# Fitting a nanobody to a VapC family toxin

The surface covered by this nanobody was mostly helical, with exposed leucines and a phenylalanine set among charged and polar side chains. It belonged to a VapC family toxin from a type II toxin-antitoxin system of Cytophagales. All structures and binding effects described here were predicted by computation, and none was measured in a laboratory.

Target sequence: MGTAYLLDTNAISKGLRGLFSEDGLAFFRSVVDTEANFSVITRIELLGFNPEDSKTEQTFQLFISEGYEYELTEEIVQATINLRKTVKIKLPDAIIAATALVHKMTLVSDNDTDFLRVPKLKYVNPARL

Starting nanobody: QVQLQESGGGLVQAGGSLRLSCAAAGRTDSIVYMGWFRQAPGKEREFVGTMLWLGGFTYYADSVKGRFIISRDNAKNTVYLQMNSLKPEDTAVYYCAAKEGLRLLSGNYDYWGQGTQVTVSS

Folding the sequences together gives this model.
Amino acid sequence: MGTAYLLDTNAISKGLRGLFSEDGLAFFRSVVDTEANFSVITRIELLGFNPEDSKTEQTFQLFISEGYEYELTEEIVQATINLRKTVKIKLPDAIIAATALVHKMTLVSDNDTDFLRVPKLKYVNPARL
Amino acid sequence: QVQLQESGGGLVQAGGSLRLSCAAAGRTDSIVYMGWFRQAPGKEREFVGTMLWLGGFTYYADSVKGRFIISRDNAKNTVYLQMNSLKPEDTAVYYCAAKEGLRLLSGNYDYWGQGTQVTVSS
Repeated sequence: MGTAYLLDTNAISKGLRGLFSEDGLAFFRSVVDTEANFSVITRIELLGFNPEDSKTEQTFQLFISEGYEYELTEEIVQATINLRKTVKIKLPDAIIAATALVHKMTLVSDNDTDFLRVPKLKYVNPARL
Repeated sequence: QVQLQESGGGLVQAGGSLRLSCAAAGRTDSIVYMGWFRQAPGKEREFVGTMLWLGGFTYYADSVKGRFIISRDNAKNTVYLQMNSLKPEDTAVYYCAAKEGLRLLSGNYDYWGQGTQVTVSS
């Protein structure tokens, strides 16, 4: 059993749109081919965005349908509460970080500013590969 | 339903170039990958390369990396295979294929063209 990855909205959007370097895209593809995990918050953000074309929307919907969604459980709620007491981080990002911490996953994101501050969070930014 | 039609096959001398086309018709908005396979006589069908339609990211078999280039024309729902530095071992029937799922390593391609012959002579 290898490393499990949790992807945030920007990592998914950029990965599917080809907006990383060759190494970043190769990494993204390997995650999608193995197991793409995401928070219910990520589904809301990804599909709540109104893209300009139907191909983008359909591809995002397909990603959600093929991946594994993590719901906002009581354990994640408590972890989010505790995290926000110690780190200045917006609520959606706090939930995503807490989900990764609770489930011992490595977070895949391009938001270094917020996520590098989270203690014990394993983190990969495909843009820096 | 998606229908795929290849064109551009033919006879070419070793070292030469050839461009294949694959036009998609029907319910094409469901396509996630469009790509190419080939089958030489007496051999199993082998993967050549594919493109993730949304972002244009491409994947190639090692045997063709650096020599073959996949490109597309979004307006025509068409994918191209530019084959350069052709070798006799590239001789095969080339098939266009389309896939509706995001995972390349699992699941088969869902739609296939009829194939176009490419023959590379010494």

Numbering runs sequentially along each chain and follows no antibody scheme. At the start, the binder's CDR1 loop hydrogen-bonded through its backbone to the target's Lys55. CDR2 lay against the target's Leu16, Leu25, Arg29, Lys55, Thr56 and Thr59, while CDR3 stretched from Leu62, Phe63 and Glu66 to Asp33 and Thr34. Each round changed the binder and compared it with the baseline, the best design up to that point.

## Around the target's Arg29 and Asp33

Round 1 made the change L105Y in CDR3, and predicted binding was reduced. Leu105 had rested against the target's Asp33. Tyrosine kept that contact, added a backbone hydrogen bond to Asp33, and reached the target's Arg29 with packing and a hydrogen bond. These gains did not explain the result, and the starting design remained the baseline.

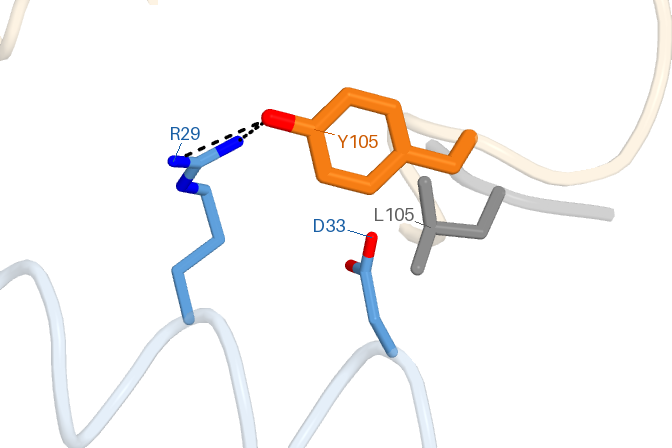
L105Y near the target's Arg29 and Asp33, with the old side chain in gray, the new one in orange and target residues in blue. The close-ups each come from a single predicted structure, whose polar contacts are dashed; the discussion ignores those that don't recur across predictions.

Round 2 combined L105Y with L52Y in CDR2, and the design ranked higher. Tyr52 preserved the old leucine's packing on the target's Leu16 and added a hydrogen bond to that residue's backbone. Tyr105 now made only its backbone bond to Asp33. The binder's Tyr33 gained a hydrogen bond to the target's Arg29, while the binder's Leu54 left Leu16. Since L105Y alone had been unfavorable, the improvement pointed to Tyr52, whose ring and hydroxyl plausibly suited a hydrophobic spot beside an accessible backbone. Both changes entered the baseline.

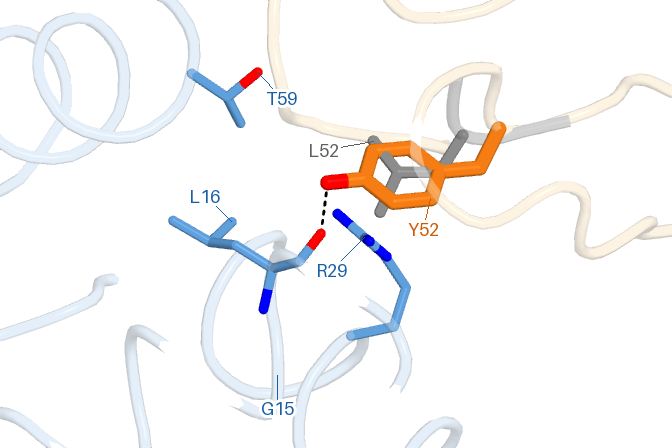
L52Y among the target's Gly15, Leu16, Arg29 and Thr59.

Round 3 paired S30D in CDR1 with L104F in CDR3, a combination computed to be unfavorable. Ser30 had grazed the target's Lys55, and aspartate only grazed Lys55 and Gln58. Phe104 reproduced the leucine's packing on Arg29 and backbone bond to Asp33. The binder's Tyr105 settled against Arg29, but its Tyr33 lost the hydrogen bond there, a loss that may have contributed. Neither change was kept.

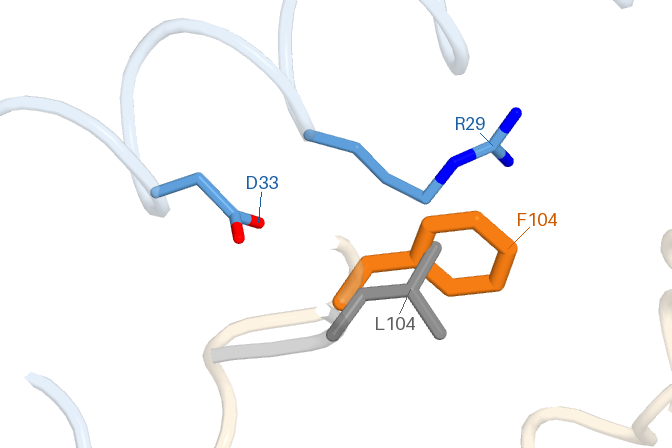
L104F beside the target's Arg29 and Asp33.

## The helix bearing the target's Lys55

Round 4 introduced D29V in CDR1 and L54Y in CDR2, and predicted binding was sharply reduced. The binder's Asp29 had made a backbone bond to the target's Lys55, and Leu54 had nestled against Lys55, Thr56 and Thr59. The variant could not be placed reliably on the target. A tyrosine may have been too bulky for the leucine's niche, but the two changes could not be judged separately, and both were dropped.

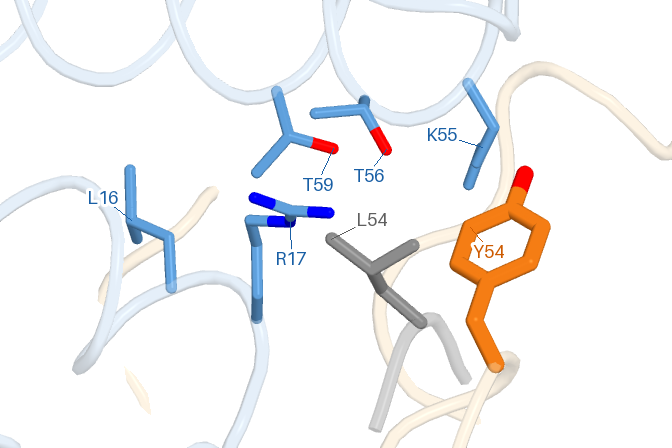
L54Y, with the variant laid onto the earlier pose, near the target's Leu16, Arg17, Lys55, Thr56 and Thr59.

In round 5, the single CDR2 change W53E was predicted to be helpful. Trp53 had touched the target's Lys55 in the starting design but had no consistent partner in the baseline. Glutamate only brushed Lys55, and the neighboring Leu54 gained packing on the target's Arg17. Replacing an idle aromatic ring with a negative charge near a lysine may have helped, although no salt bridge appeared. This design became the baseline.

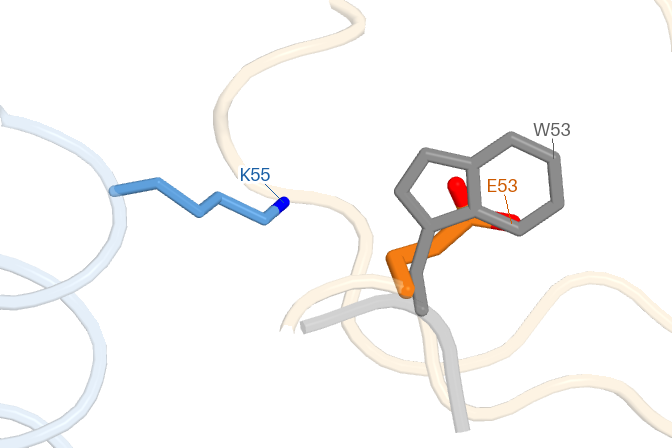
W53E next to the target's Lys55.

## CDR3, from the target's Glu66 to Asp33

Round 6 tested G101K, which ranked far lower. Gly101 had lightly touched the target's Leu62 and Glu66. Lysine might have been expected to pair with the glutamate, yet it found no lasting contact, and the binder adopted a different pose. The long side chain probably did not fit the available space, and the baseline stood.

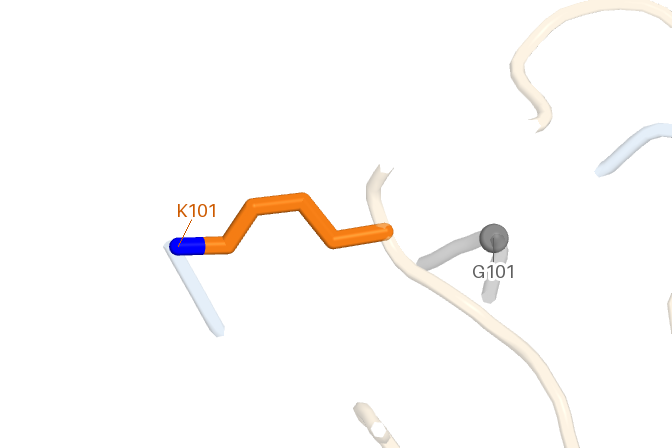
G101K, with the old binder laid onto the new pose and no target residue close enough to draw.

Round 7 combined K99L with Y105L, and predicted binding was reduced. Position 99 made no regular target contact as either residue. Restoring leucine at 105 removed the backbone bond to the target's Asp33. The binder's Leu102 also lost its packing on Glu66, and Arg103 its packing on Asp33. Because a side chain can influence where its backbone lies, either change might have shifted the loop. Both were discarded.

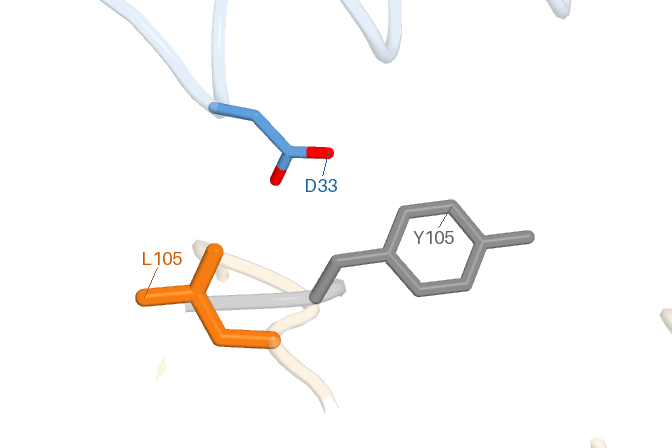
Y105L beside the target's Asp33.

The changes of round 8, E100D and G101Y, were computed to be strongly unfavorable and were not retained. Both original residues had sat at the fringe of the target's Leu62 and Glu66. With a shorter acid and a large ring in their place, no dependable binding geometry emerged.

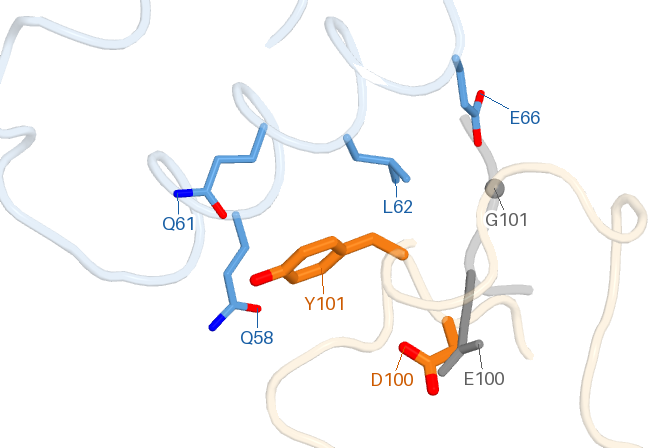
E100D and G101Y, with the variant laid onto the earlier pose, near the target's Gln58, Gln61, Leu62 and Glu66.

Round 9 joined G101Y to S106H, and this design too ranked far below the baseline. Ser106 had only skimmed the target's Asp33, and the variant's position on the target was uncertain. Tyr101 was never tested alone, but together with the lysine result, these rounds suggested little room at position 101. The pair was set aside.

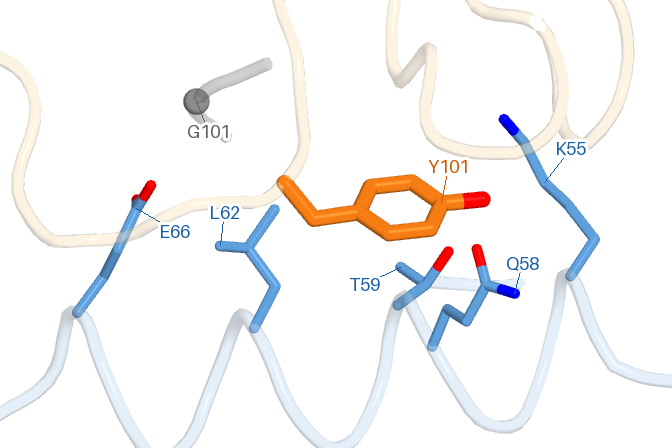
G101Y, with the variant laid onto the earlier pose, near the target's Lys55, Gln58, Thr59, Leu62 and Glu66.

## CDR2 and CDR3 across the site

Round 10 made Y52D and R103K, which together were predicted to be very harmful. Asp52 formed a salt bridge with the target's Arg29 but gave up the tyrosine's packing on Leu16 and Arg29 and its bond to the Leu16 backbone. Lys103 still lay against Asp33 but lacked the arginine's hydrogen bond to the Thr34 backbone. The binder's Leu102 left Leu16 as Leu54 moved onto it, and its Thr28 and Asp29 gained hydrogen bonds to the target's Lys55 and Ser54, respectively. The new polar contacts apparently could not repay the losses, so the baseline stayed.

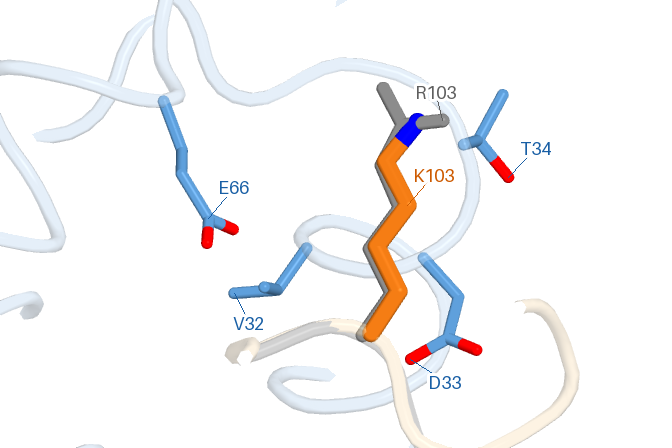
R103K among the target's Val32, Asp33, Thr34 and Glu66.

With F57L and Y105K in round 11, the design ranked lower. Phe57 had covered the target's Gly18 and Leu25, whereas the smaller leucine reached only Leu25. Lys105 packed on Asp33 without forming a salt bridge, and the backbone bond was gone. The binder's Tyr52 also lost contact with the target's Arg29. Thinner packing was a plausible cause, and neither change was carried forward.

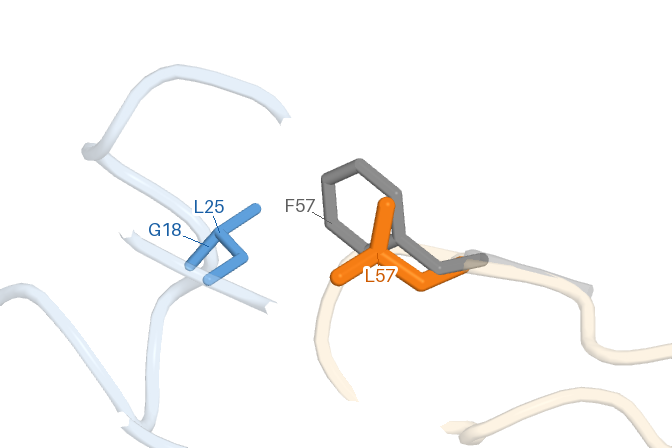
F57L against the target's Gly18 and Leu25.

Round 12 brought E100F and R103N, and predicted binding was greatly reduced. Glu100 had been marginal to the interface, while Arg103 had engaged the target's Asp33 and Thr34. Asparagine lacked the arginine's reach and charge, but without a trustworthy model of the complex the cause remained open. The baseline was retained.

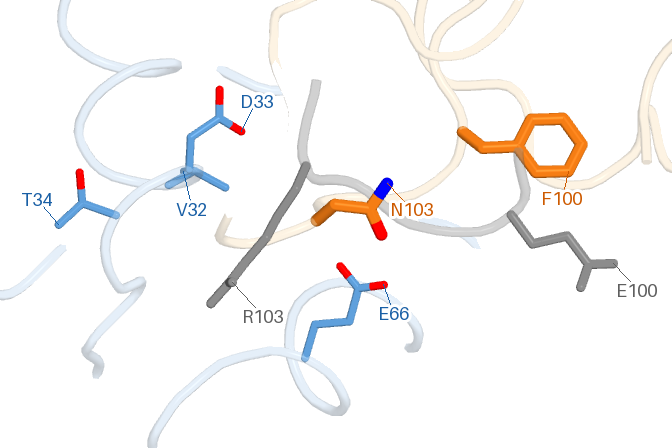
R103N and E100F, with the target's Val32, Asp33, Thr34 and Glu66.

## From the CDR1 edge across the interface

Round 13 paired D29F with Y52D, and the result was computed to be highly unfavorable. The changes replaced the binder residues that had bonded to the target's Lys55 and to the Leu16 backbone, and no convincing pose was found. A second large drop with Asp52 was consistent with a need for the tyrosine, though neither round isolated it. Both changes were abandoned.

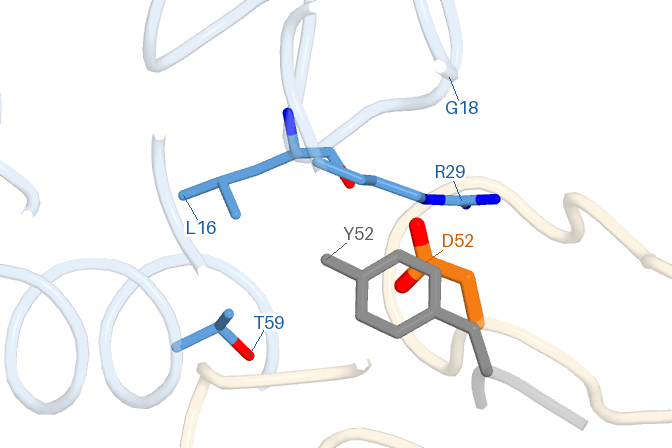
Y52D near the target's Leu16, Gly18, Arg29 and Thr59.

Round 14 combined D29I with G101S, and predicted binding was improved. The binder's Ile29 kept the backbone bond to the target's Lys55 and added packing on Ser54. Ser101 turned a glancing contact with Glu66 into a hydrogen bond, although Leu102 stopped packing on that glutamate. Serine was presumably small enough to fit where lysine and tyrosine had not. Either change could have supplied the gain, and both joined the baseline.

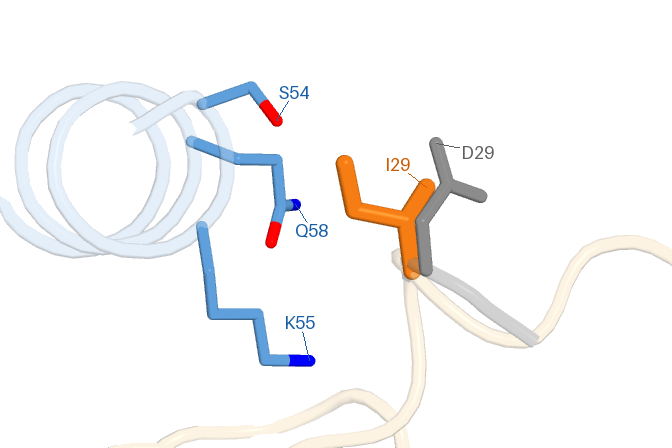
D29I beside the target's Ser54, Lys55 and Gln58.

Round 15 made L54T and F57D in CDR2, and the design ranked far lower. The binder moved to another pose. Thr54 packed on and hydrogen-bonded to the target's Asp53, leaving the leucine's place against Arg17, Lys55, Thr56 and Thr59. Asp57 traded the phenylalanine's contacts with Gly18 and Leu25 for a salt bridge to Arg17 and packing on Leu19. Losing both hydrophobic side chains probably unseated the loop, and the changes were not kept.

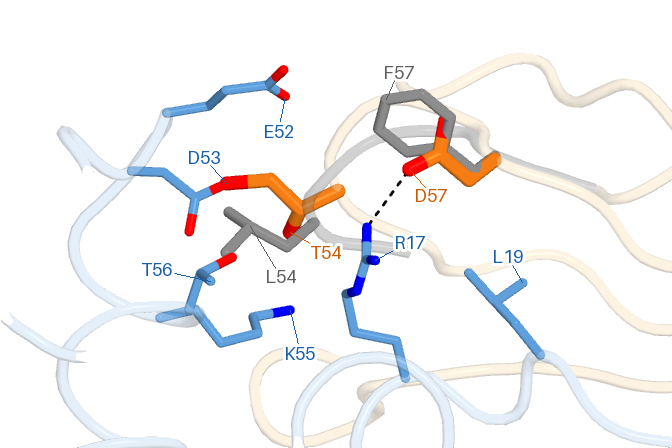
L54T and F57D, with the old binder laid onto the new pose, near the target's Arg17, Leu19, Glu52, Asp53, Lys55 and Thr56.

## The finished interface

The best design was that of round 14, carrying D29I, L52Y, W53E, G101S and L105Y. It ranked far higher than the starting nanobody, and its interface was predicted with confidence.

Final nanobody: QVQLQESGGGLVQAGGSLRLSCAAAGRTISIVYMGWFRQAPGKEREFVGTMYELGGFTYYADSVKGRFIISRDNAKNTVYLQMNSLKPEDTAVYYCAAKESLRLYSGNYDYWGQGTQVTVSS

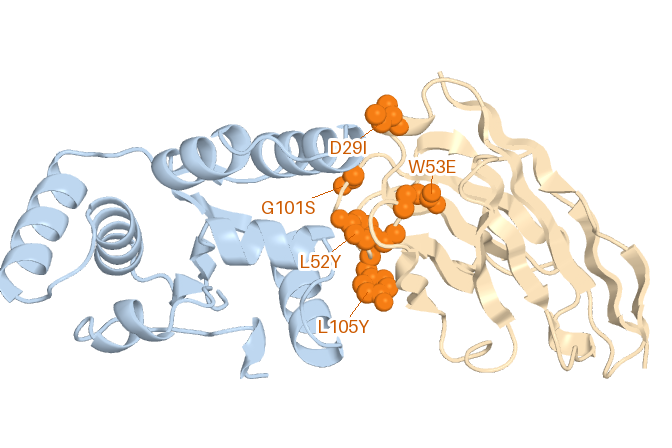
The whole final complex, with the target in pale blue, the binder in pale orange and the side chains that differ from the start as orange spheres.

The predictions favored a hydrophobic center supplied by the binder's CDR2 and CDR3. Tyr52 covered the target's Leu16 and Arg29 while bonding to the Leu16 backbone. Leu54 sat against Arg17, Lys55, Thr56 and Thr59, Phe57 spanned Gly18 and Leu25, and Leu102 lay on Leu16, Leu62 and Phe63.

Around that center, the favored design relied on hydrogen bonds. The binder's backbone held the target's Lys55 from Ile29 and Ile31, Glu66 from Leu102, and Asp33 from Leu104, Tyr105 and Ser106, with Arg103 packed alongside. The binder's Tyr33 bonded to the target's Arg29, and a small hydroxyl side chain at 101 reached Glu66. At binder position 53, glutamate was preferred to tryptophan.

The predictions argued against large side chains at 101 and against trading the rings at 52 and 57 for acids, even when a salt bridge formed. Designs that replaced Leu54 or Arg103 also fared badly, although these and the acid substitutions were only tested alongside other changes.